User: The target is a DUF6950 domain-containing protein from Alphaproteobacteria. Its site spans a helix and neighbouring strands and loops, and the binder is an antibody Fv.

Target: MTLSKGPALAAWLDRAVDTPRAWGRHDCTLWPADWVVACGHDDPAVDWRGRYRTALGAARLAGRAGGLQALWQGGAEAAGLSTVARPRVGDVGLLPMATRWVGPRLSGLVGAICIGGGEWAVVTQDGLWLGRASPVQAWRTAWRTR

Starting binder: VH: QVQLQESGPGLVKPSETLSLTCTVSGFSMKRGYGHWVRQAPGKGLEWLGVIANGKSPVYNTPFTSRLTISVDTSKNQFSLKLSSVTAADTAVYYCARMLFFGDAHWGQGTLVTVSS VL: EIVLTQSPDFQSVTPKEKVTITCRASQSIDYFLHWYQQKPDQSPKLLIKHATIKASGIPSRFSGSGSGTDFTLTINSLEAEDAATYYCQQNNFKHVTFGQGTKLEIK

Computed backbone of the complex, before any changes:
């Protein structure tokens, strides 16, 4: 069955709701990147996918890049994503959040997917976090099913 | 398979607190969401609220002053307390898990009667 | 707060006829509208998810349409077992709303 973007995002969220974080496969930075790819873009995570397997490894990699925002800005640009001031359902972004799952970081940021109404979804060790947040930066995802 | 089962007293006196527990299997309340829905005899479905571990519950507006929903991850349960009940609170109470793509799992429901 | 208004509240219908039930949302909910069937003494049963997608095991006579604010559940060629109450439901990831329900009876 070919889904439109809204139902596709809902199914995407359902696959993640009960899935605990696994650093380097399913985490707060890779999950939004995987969604960008599912939307039909090039992979924004080419510079960090496969390059860490632990929280410390992720933090070290982001630190070498100048922080998670710098890493994502470069990846999003390479994948052809445009920045947006007013996110909508299915866009991706970086949220200011507690860093207990990623260790100390320069900015305290996590990757997220916008689910509408100012609400965002983030992969955590306890599964999917949903809540209201204002992103530091966000990018528009297109929808292309083939 | 996901299963949900409501439990608690079937009779509550007016002005007291209605208290129910939902026992869950097939998913963990450490990572999942639990909903409460009720239905008065002959009436429609009424959503009461939702809880997930580590998060503040969200309540339906009319119930914000009387309703408490909580989770106990060690027992894989979530609970409902509704204070200051009246006959209007007589209903079948359902616990449920509702997914974003629209699928849902429901308990079988338990009748709670508010009577003197 | 999103309010869902169903129409009609009640309908008595002859078997084999087409039945249409509507649900109107007070503001756009895109495709996040679901339809449930409930028979006496049973838990609600999901029929249609995301406005147009039949749930697993649902007969082909059931279909859903619409988006935004106006939604329709259609039963083509009603059967006796379809006598039930039907609810639309919205879930916007934060708050859940049900319509007031539509009761179908068989003449």
């Amino acid at each position: 069955m070919t889904l439109s973007k809204g139902p596709a995002l809902a199914a995407w969220l359902d696959r993640a709701v009960d899935t605990p974080r696994a650093w380097g496969r399913h985490d707060c930075t890779l999950w939004p990147a995987d969604w960008v790819v599912a939307c039909g873009h090039d992979d924004p995570a080419v510079d960090w996918r496969g390059r860490y397997r632990t929280a410390l490894g992720a933090a070290r990699l982001a630190g070498r890049a100048g922080g998670l925002q710098a890493l994502w800005q470069g990846g999003a640009e390479a994948a052809g994503l445009s920045t947006v001031a007013r996110p909508r359902v299915g866009d991706v972004g970086l949220l200011p959040m507690a860093t207990r799952w990623v260790g100390p970081r320069l900015s305290g940021l996590v990757g997220a997917i916008c689910i509408g109404g100012g609400e965002w979804a983030v992969v955590t060790q306890d599964g999917l976090w949903l809540g209201r947040a204002s992103p530091v930066q966000a990018w528009r995802t297109a929808w292309r099913t083939r | 398979q996901v299963q949900l089962q409501e439990s608690g007293p079937g009779l509550v006196k007016p002005s007291e607190t209605l208290s129910l527990t939902c026992t869950v299997s097939g998913f963990s309340m450490k990572r999942g969401y639990g909903h409460w829905v009720r239905q008065a005899p002959g009436k429609g479905l009424e959503w009461l609220g939702v809880i997930a571990n580590g998060k503040s519950p969200v309540y339906n507006t009319p119930f914000t002053s009387r309703l408490t929903i909580s989770v106990d991850t060690s027992k894989n349960q979530f609970s409902l307390k509704l204070s200051s009940v009246t006959a209007a609170d007589t209903a079948v109470y359902y616990c449920a898990r509702m997914l974003f793509f629209g699928d849902a799992h429901w308990g079988q429901g338990t009748l709670v009667t508010v009577s003197s | 707060e999103i309010v869902l208004t169903q129409s009609p509240d009640f309908q008595s219908v002859t078997p084999k006829e087409k039945v249409t039930i509507t649900c109107r949302a007070s503001q756009s909910i895109d495709y996040f509208l679901h339809w449930y069937q409930q028979k006496p003494d049973q838990s609600p049963k999901l029929l249609i998810k995301h406005a147009t997608i039949k749930a697993s095991g649902i007969p082909s006579r059931f279909s859903g349409s619409g988006s935004g604010t106006d939604f329709t559940l259609t039963i083509n060629s009603l059967e006796a077992e379809d006598a039930a109450t039907y609810y639309c439901q919205q879930n916007n990831f934060k708050h859940v709303t049900f319509g007031q329900g539509t009761k179908l009876e068989i003449k």

Advisor: All structures and outcomes here are computed, with no experiment behind them. HC and LC mark the binder's heavy and light chains, each numbered sequentially.

User: HC Gly32 grazes target Asp18, and LC Lys94 grazes target Glu119. Is predicted binding better with HC Gly32Tyr/LC Lys94His?

Advisor: No, worse. LC His94 packs against target Glu119 and hydrogen-bonds to it, while HC Tyr32 still only grazes Asp18. These contacts don't explain the decline.

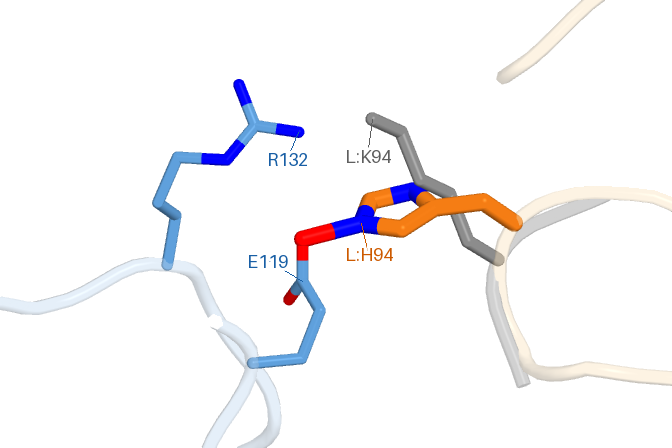
LC Lys94His near target Glu119 and Arg132, with the old side chain gray, the new orange and target residues blue. Dashes in these pictures mark polar contacts in a single prediction; the description keeps to bonds found in a majority of the models.

User: HC Arg31 lies against target Asp18, Pro20 and Gly127. HC Phe100 contacts target Ala10, Leu13, Asp14, Val17 and Leu130, its backbone hydrogen-bonding to Asp14. Say whether HC Arg31Asn/Phe100Arg raises predicted binding.

Advisor: It doesn't; it lowers it sharply, and no reliable placement emerges. A charge in the ring's largely hydrophobic pocket is a plausible cause, though neither change is isolated.

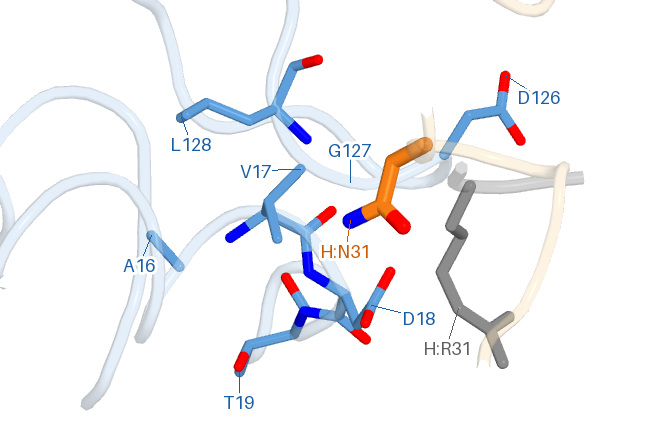
HC Arg31Asn, overlaid on the earlier pose, near target Asp18 and Gly127.

User: HC Lys30, next to that arginine, brushes target Asp126. Does HC Lys30Thr/Arg31Ser reduce modelled affinity?

Advisor: No, it seems steady, so the starting design stays. HC Thr30 meets target Trp101, HC Ser31 touches target Leu128 and hydrogen-bonds to Val17's backbone, and HC Lys55 gains a salt bridge to target Glu119. These may offset the arginine's lost contacts.

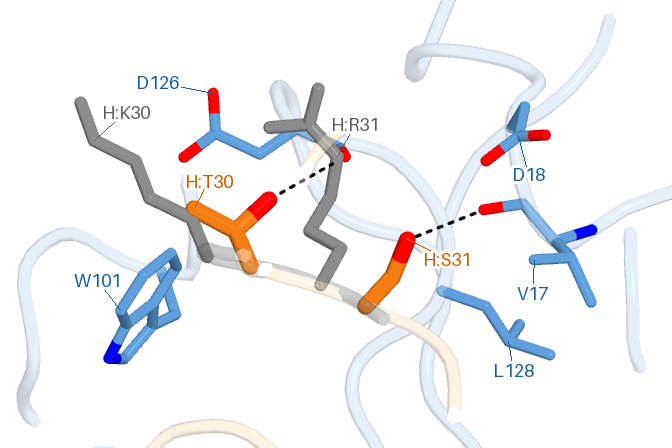
HC Lys30Thr/Arg31Ser near target Val17, Trp101 and Leu128, with the old binder overlaid on the new pose.

User: HC Tyr33 rests on target Val17 and Leu130 and hydrogen-bonds to Leu128's backbone. LC Phe93 covers target Leu13 and Ile115. True or false: HC Tyr33Glu/LC Phe93His is predicted to outperform the best design so far.

Advisor: False, it is expected to underperform badly, and its placement is uncertain. Both changes put more polar groups against hydrophobic surface, which probably costs packing.

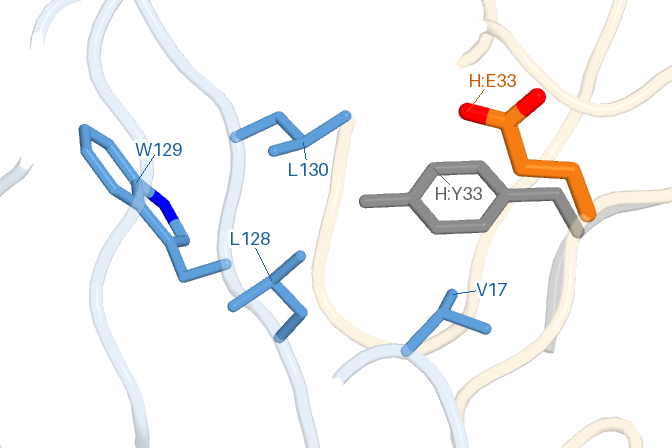
HC Tyr33Glu, overlaid on the earlier pose, near target Val17, Leu128 and Leu130.

User: Is predicted binding better with HC Arg31Gln/Phe100Asn, replacing the arginine by target Pro20 and the ring by target Leu13?

Advisor: No, far worse, with no dependable model of the complex. Small, polar asparagine probably cannot replace the ring's packing, although the glutamine may contribute.

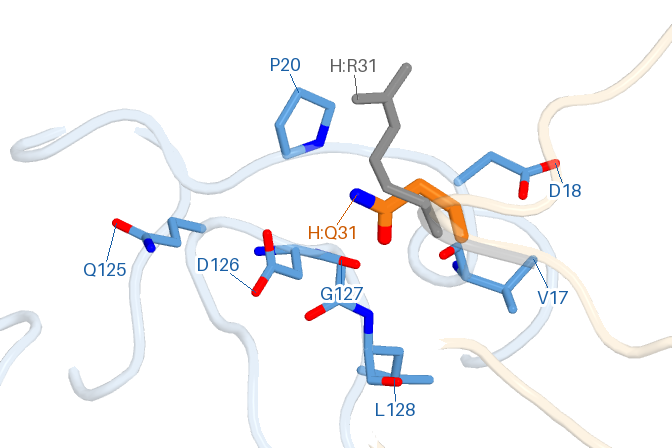
HC Arg31Gln, overlaid on the earlier pose, near target Asp18, Pro20 and Gly127.

User: HC Phe101 sits against target Leu3, Pro7, Ala10 and Ala11, its backbone hydrogen-bonding to Asp14. LC Phe93 contacts target Leu13 and Ile115. Say whether HC Phe101Trp/LC Phe93Met raises computed binding.

Advisor: It doesn't; it lowers it greatly, leaving the new contacts uncertain. Both residues remain hydrophobic, so shape may matter: tryptophan could crowd the helix, and methionine lacks a flat face.

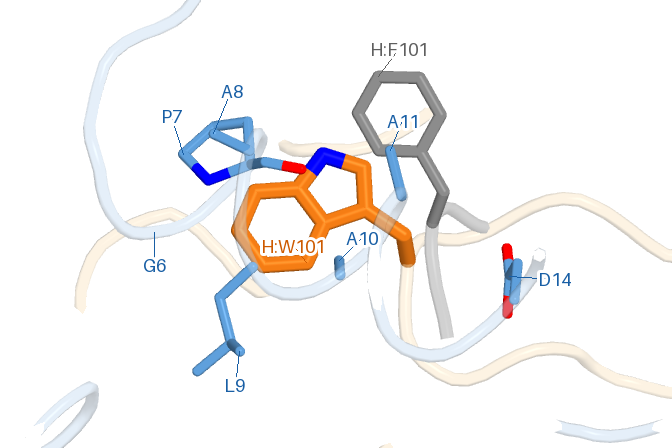
HC Phe101Trp, overlaid on the earlier pose, near target Pro7, Ala10 and Ala11.

User: HC Phe27 just reaches target Asp18, and LC Ile53 leans on target Met1. Does HC Phe27Ile/LC Ile53Leu reduce predicted affinity?

Advisor: Yes, it seems to decrease. The binder cannot be placed confidently, and the old peripheral contacts offer little explanation.

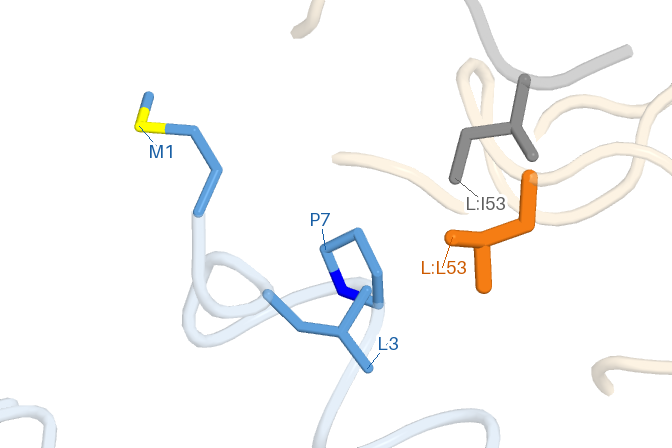
LC Ile53Leu near target Met1, Leu3 and Pro7.

User: HC Phe100 nestles by target Leu13 and Val17, and LC His50 touches target Pro7. True or false: HC Phe100Tyr/LC His50Phe is predicted to beat the best design so far.

Advisor: False, it is expected to fall far short, with no trustworthy pose. The pocket may not accommodate a hydroxyl, or the larger, nonpolar ring at LC position 50 may fit poorly.

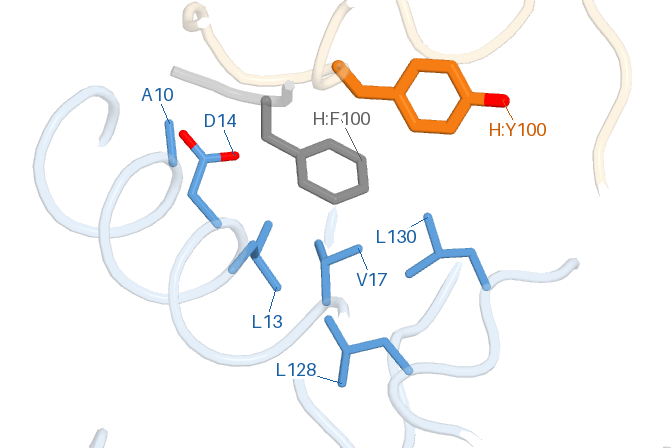
HC Phe100Tyr among target Leu13, Val17 and Leu130.

User: Is modelled binding better with HC Arg31Lys/Phe100His, at the positions touching target Asp18 and Leu13, respectively?

Advisor: No, much worse, and the placement is unresolved. Lysine preserves the charge, so the smaller, more polar histidine ring is the likelier cause.

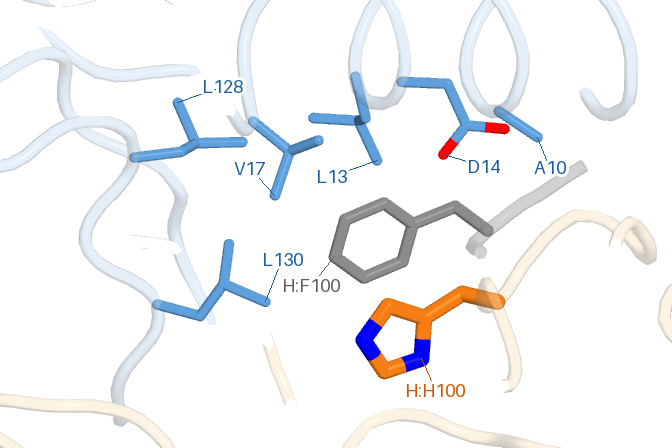
HC Phe100His, overlaid on the earlier pose, among target Leu13, Val17 and Leu130.

User: HC Arg31 contacts target Asp18, Pro20 and Gly127, and LC Phe93 contacts target Leu13 and Ile115. Say whether HC Arg31Ser/LC Phe93Tyr raises predicted binding.

Advisor: It doesn't; predicted binding is flat, and neither change is kept. HC Ser31 touches target Gly127 and hydrogen-bonds to the backbone of Asp126, which HC Lys30 now packs against. LC Tyr93 has no consistent contact, so gains and losses may cancel.

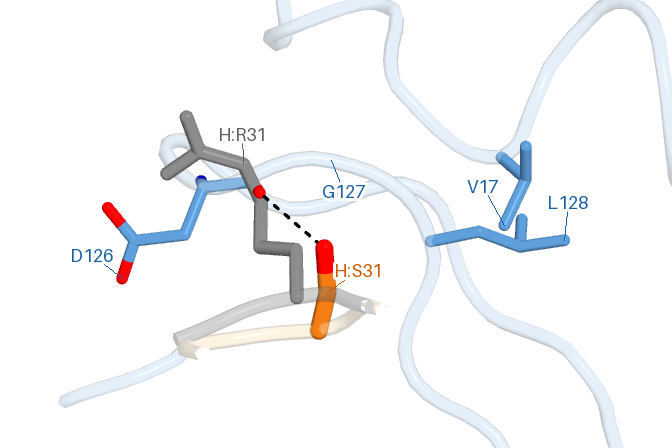
HC Arg31Ser near target Asp126 and Gly127, with the old binder overlaid on the new pose.

User: HC Ala52 makes no lasting target contact, and HC Lys55 skims target Trp129 and Leu130. Does HC Ala52Leu/Lys55Arg reduce computed affinity?

Advisor: No, it seems to increase, making this the best design so far. HC Leu52 also lacks a lasting contact, and HC Arg55 lies near target Arg100, a like charge. The contacts don't account for the gain.

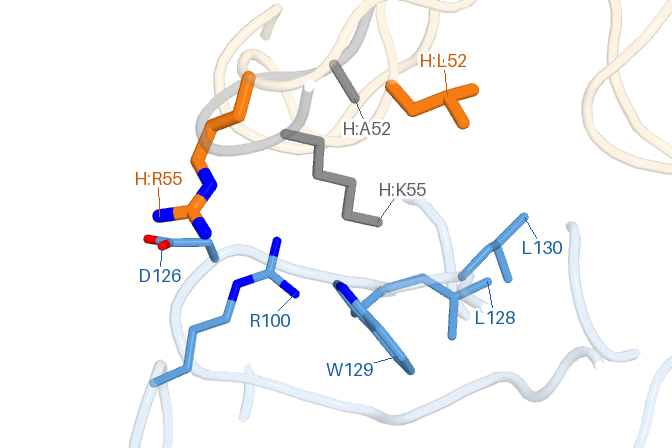
HC Ala52Leu/Lys55Arg with target Arg100, Trp129 and Leu130.

User: In that design, HC Gly32 grazes target Val17, and HC Leu99 rests against target Asp14. True or false: adding HC Gly32Ser/Leu99Arg is predicted to outperform it.

Advisor: True, and both changes carry forward. HC Arg99 keeps the Asp14 contact and forms a salt bridge with target Asp18, while HC Ser32 only grazes Val17. HC Arg97 loses its own bridge to Asp18, and HC Tyr33 loses target Leu130. A positive side chain plausibly suits this acidic stretch of helix, though serine may also help.

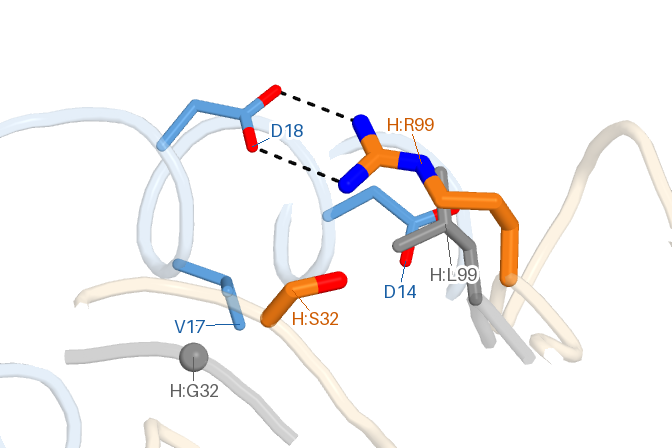
HC Gly32Ser/Leu99Arg near target Asp14, Val17 and Asp18.

User: HC Arg31 now only brushes target Val17 and Asp18, while HC Phe100 contacts target Ala10, Leu13, Asp14 and Leu130. Is predicted binding better with HC Arg31Gly/Phe100Arg?

Advisor: No, far worse. The binder sits differently, with HC Arg100 forming a salt bridge to target Glu119 and HC Gly31 making no stable contact. The bridge apparently cannot make up for the lost packing.

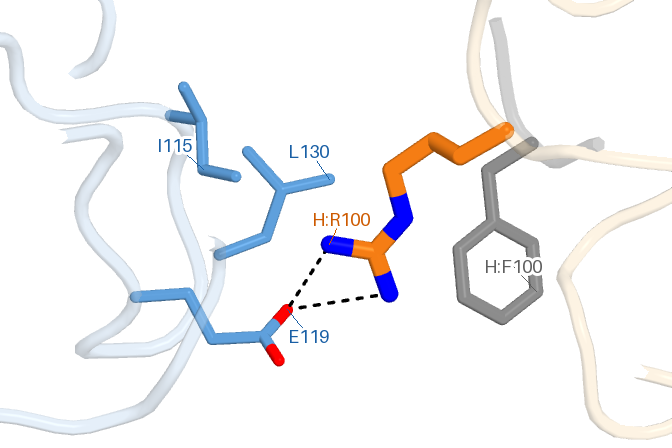
HC Phe100Arg near target Ile115, Glu119 and Leu130, with the old binder overlaid on the new pose.

User: HC Met98 has no regular target contact, and LC Lys94 now forms a salt bridge with target Glu119. Say whether HC Met98Phe/LC Lys94Ser raises modelled binding.

Advisor: It does, and both are kept. LC Ser94 hydrogen-bonds to Glu119, and HC Tyr33 regains target Leu130 while losing Val17. HC Phe98 has no regular target contact but might shape its loop. The hydrogen bond alone is a weak explanation, since LC His94 makes one in a poorer variant.

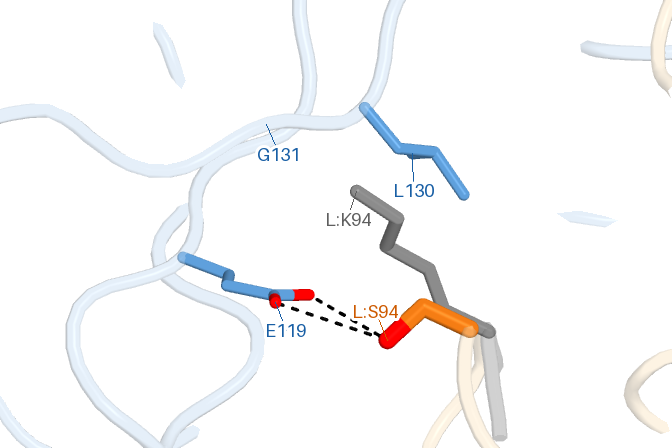
LC Lys94Ser near target Glu119 and Leu130.

User: HC Arg99 now forms salt bridges with target Asp14 and Asp18, and HC Phe100 fills the pocket by target Leu13, Val17 and Leu130. Does HC Arg99His/Phe100Leu reduce predicted affinity?

Advisor: Yes, it seems to drop steeply, with no convincing placement. Mostly neutral histidine would probably lose the bridges, and leucine may underfill the pocket.

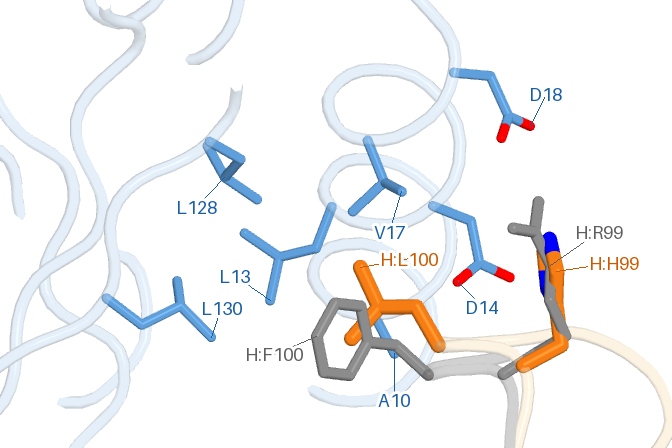
HC Arg99His/Phe100Leu, overlaid on the earlier pose, near target Leu13, Asp14 and Asp18.

User: Which design is best overall?

Advisor: The one carrying HC Gly32Ser/Ala52Leu/Lys55Arg/Met98Phe/Leu99Arg and LC Lys94Ser. It is predicted to bind far better than the start, with a confidently modelled interface.

Final binder: VH: QVQLQESGPGLVKPSETLSLTCTVSGFSMKRSYGHWVRQAPGKGLEWLGVILNGRSPVYNTPFTSRLTISVDTSKNQFSLKLSSVTAADTAVYYCARFRFFGDAHWGQGTLVTVSS VL: EIVLTQSPDFQSVTPKEKVTITCRASQSIDYFLHWYQQKPDQSPKLLIKHATIKASGIPSRFSGSGSGTDFTLTINSLEAEDAATYYCQQNNFSHVTFGQGTKLEIK

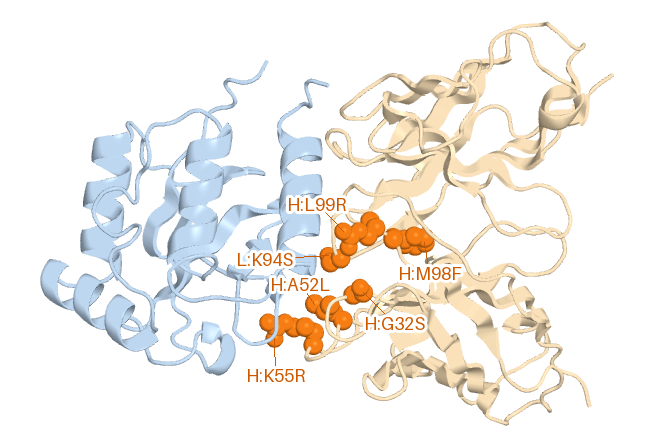
The final complex, with the target pale blue, the binder pale orange and changed side chains as orange spheres.

User: What does this target want from a binder?

Advisor: The predictions favor phenylalanine at HC 100, against target Ala10, Leu13, Val17 and Leu130, and at HC 101, against target Leu3, Pro7, Ala10 and Ala11. The backbone of HC 100 to 102 hydrogen-bonds to target Asp14, while positively charged HC Arg99 pairs with both Asp14 and Asp18.

Rings surround this core: HC Tyr33 on target Leu130, LC Phe93 on target Leu13 and Ile115, and LC Tyr31, Phe32 and His50 around target Gly6 and Pro7. At the edges, HC Arg55 lies against target Trp129, and small, polar LC Ser94 bonds to target Glu119. HC 31 appears to tolerate serine.

Above all, the predictions favor leaving HC Phe100 alone, since every variant replacing it fares far worse. They also caution against charge at HC 33 and extra bulk at HC 101. All changes come in pairs, so each single-position preference remains an inference.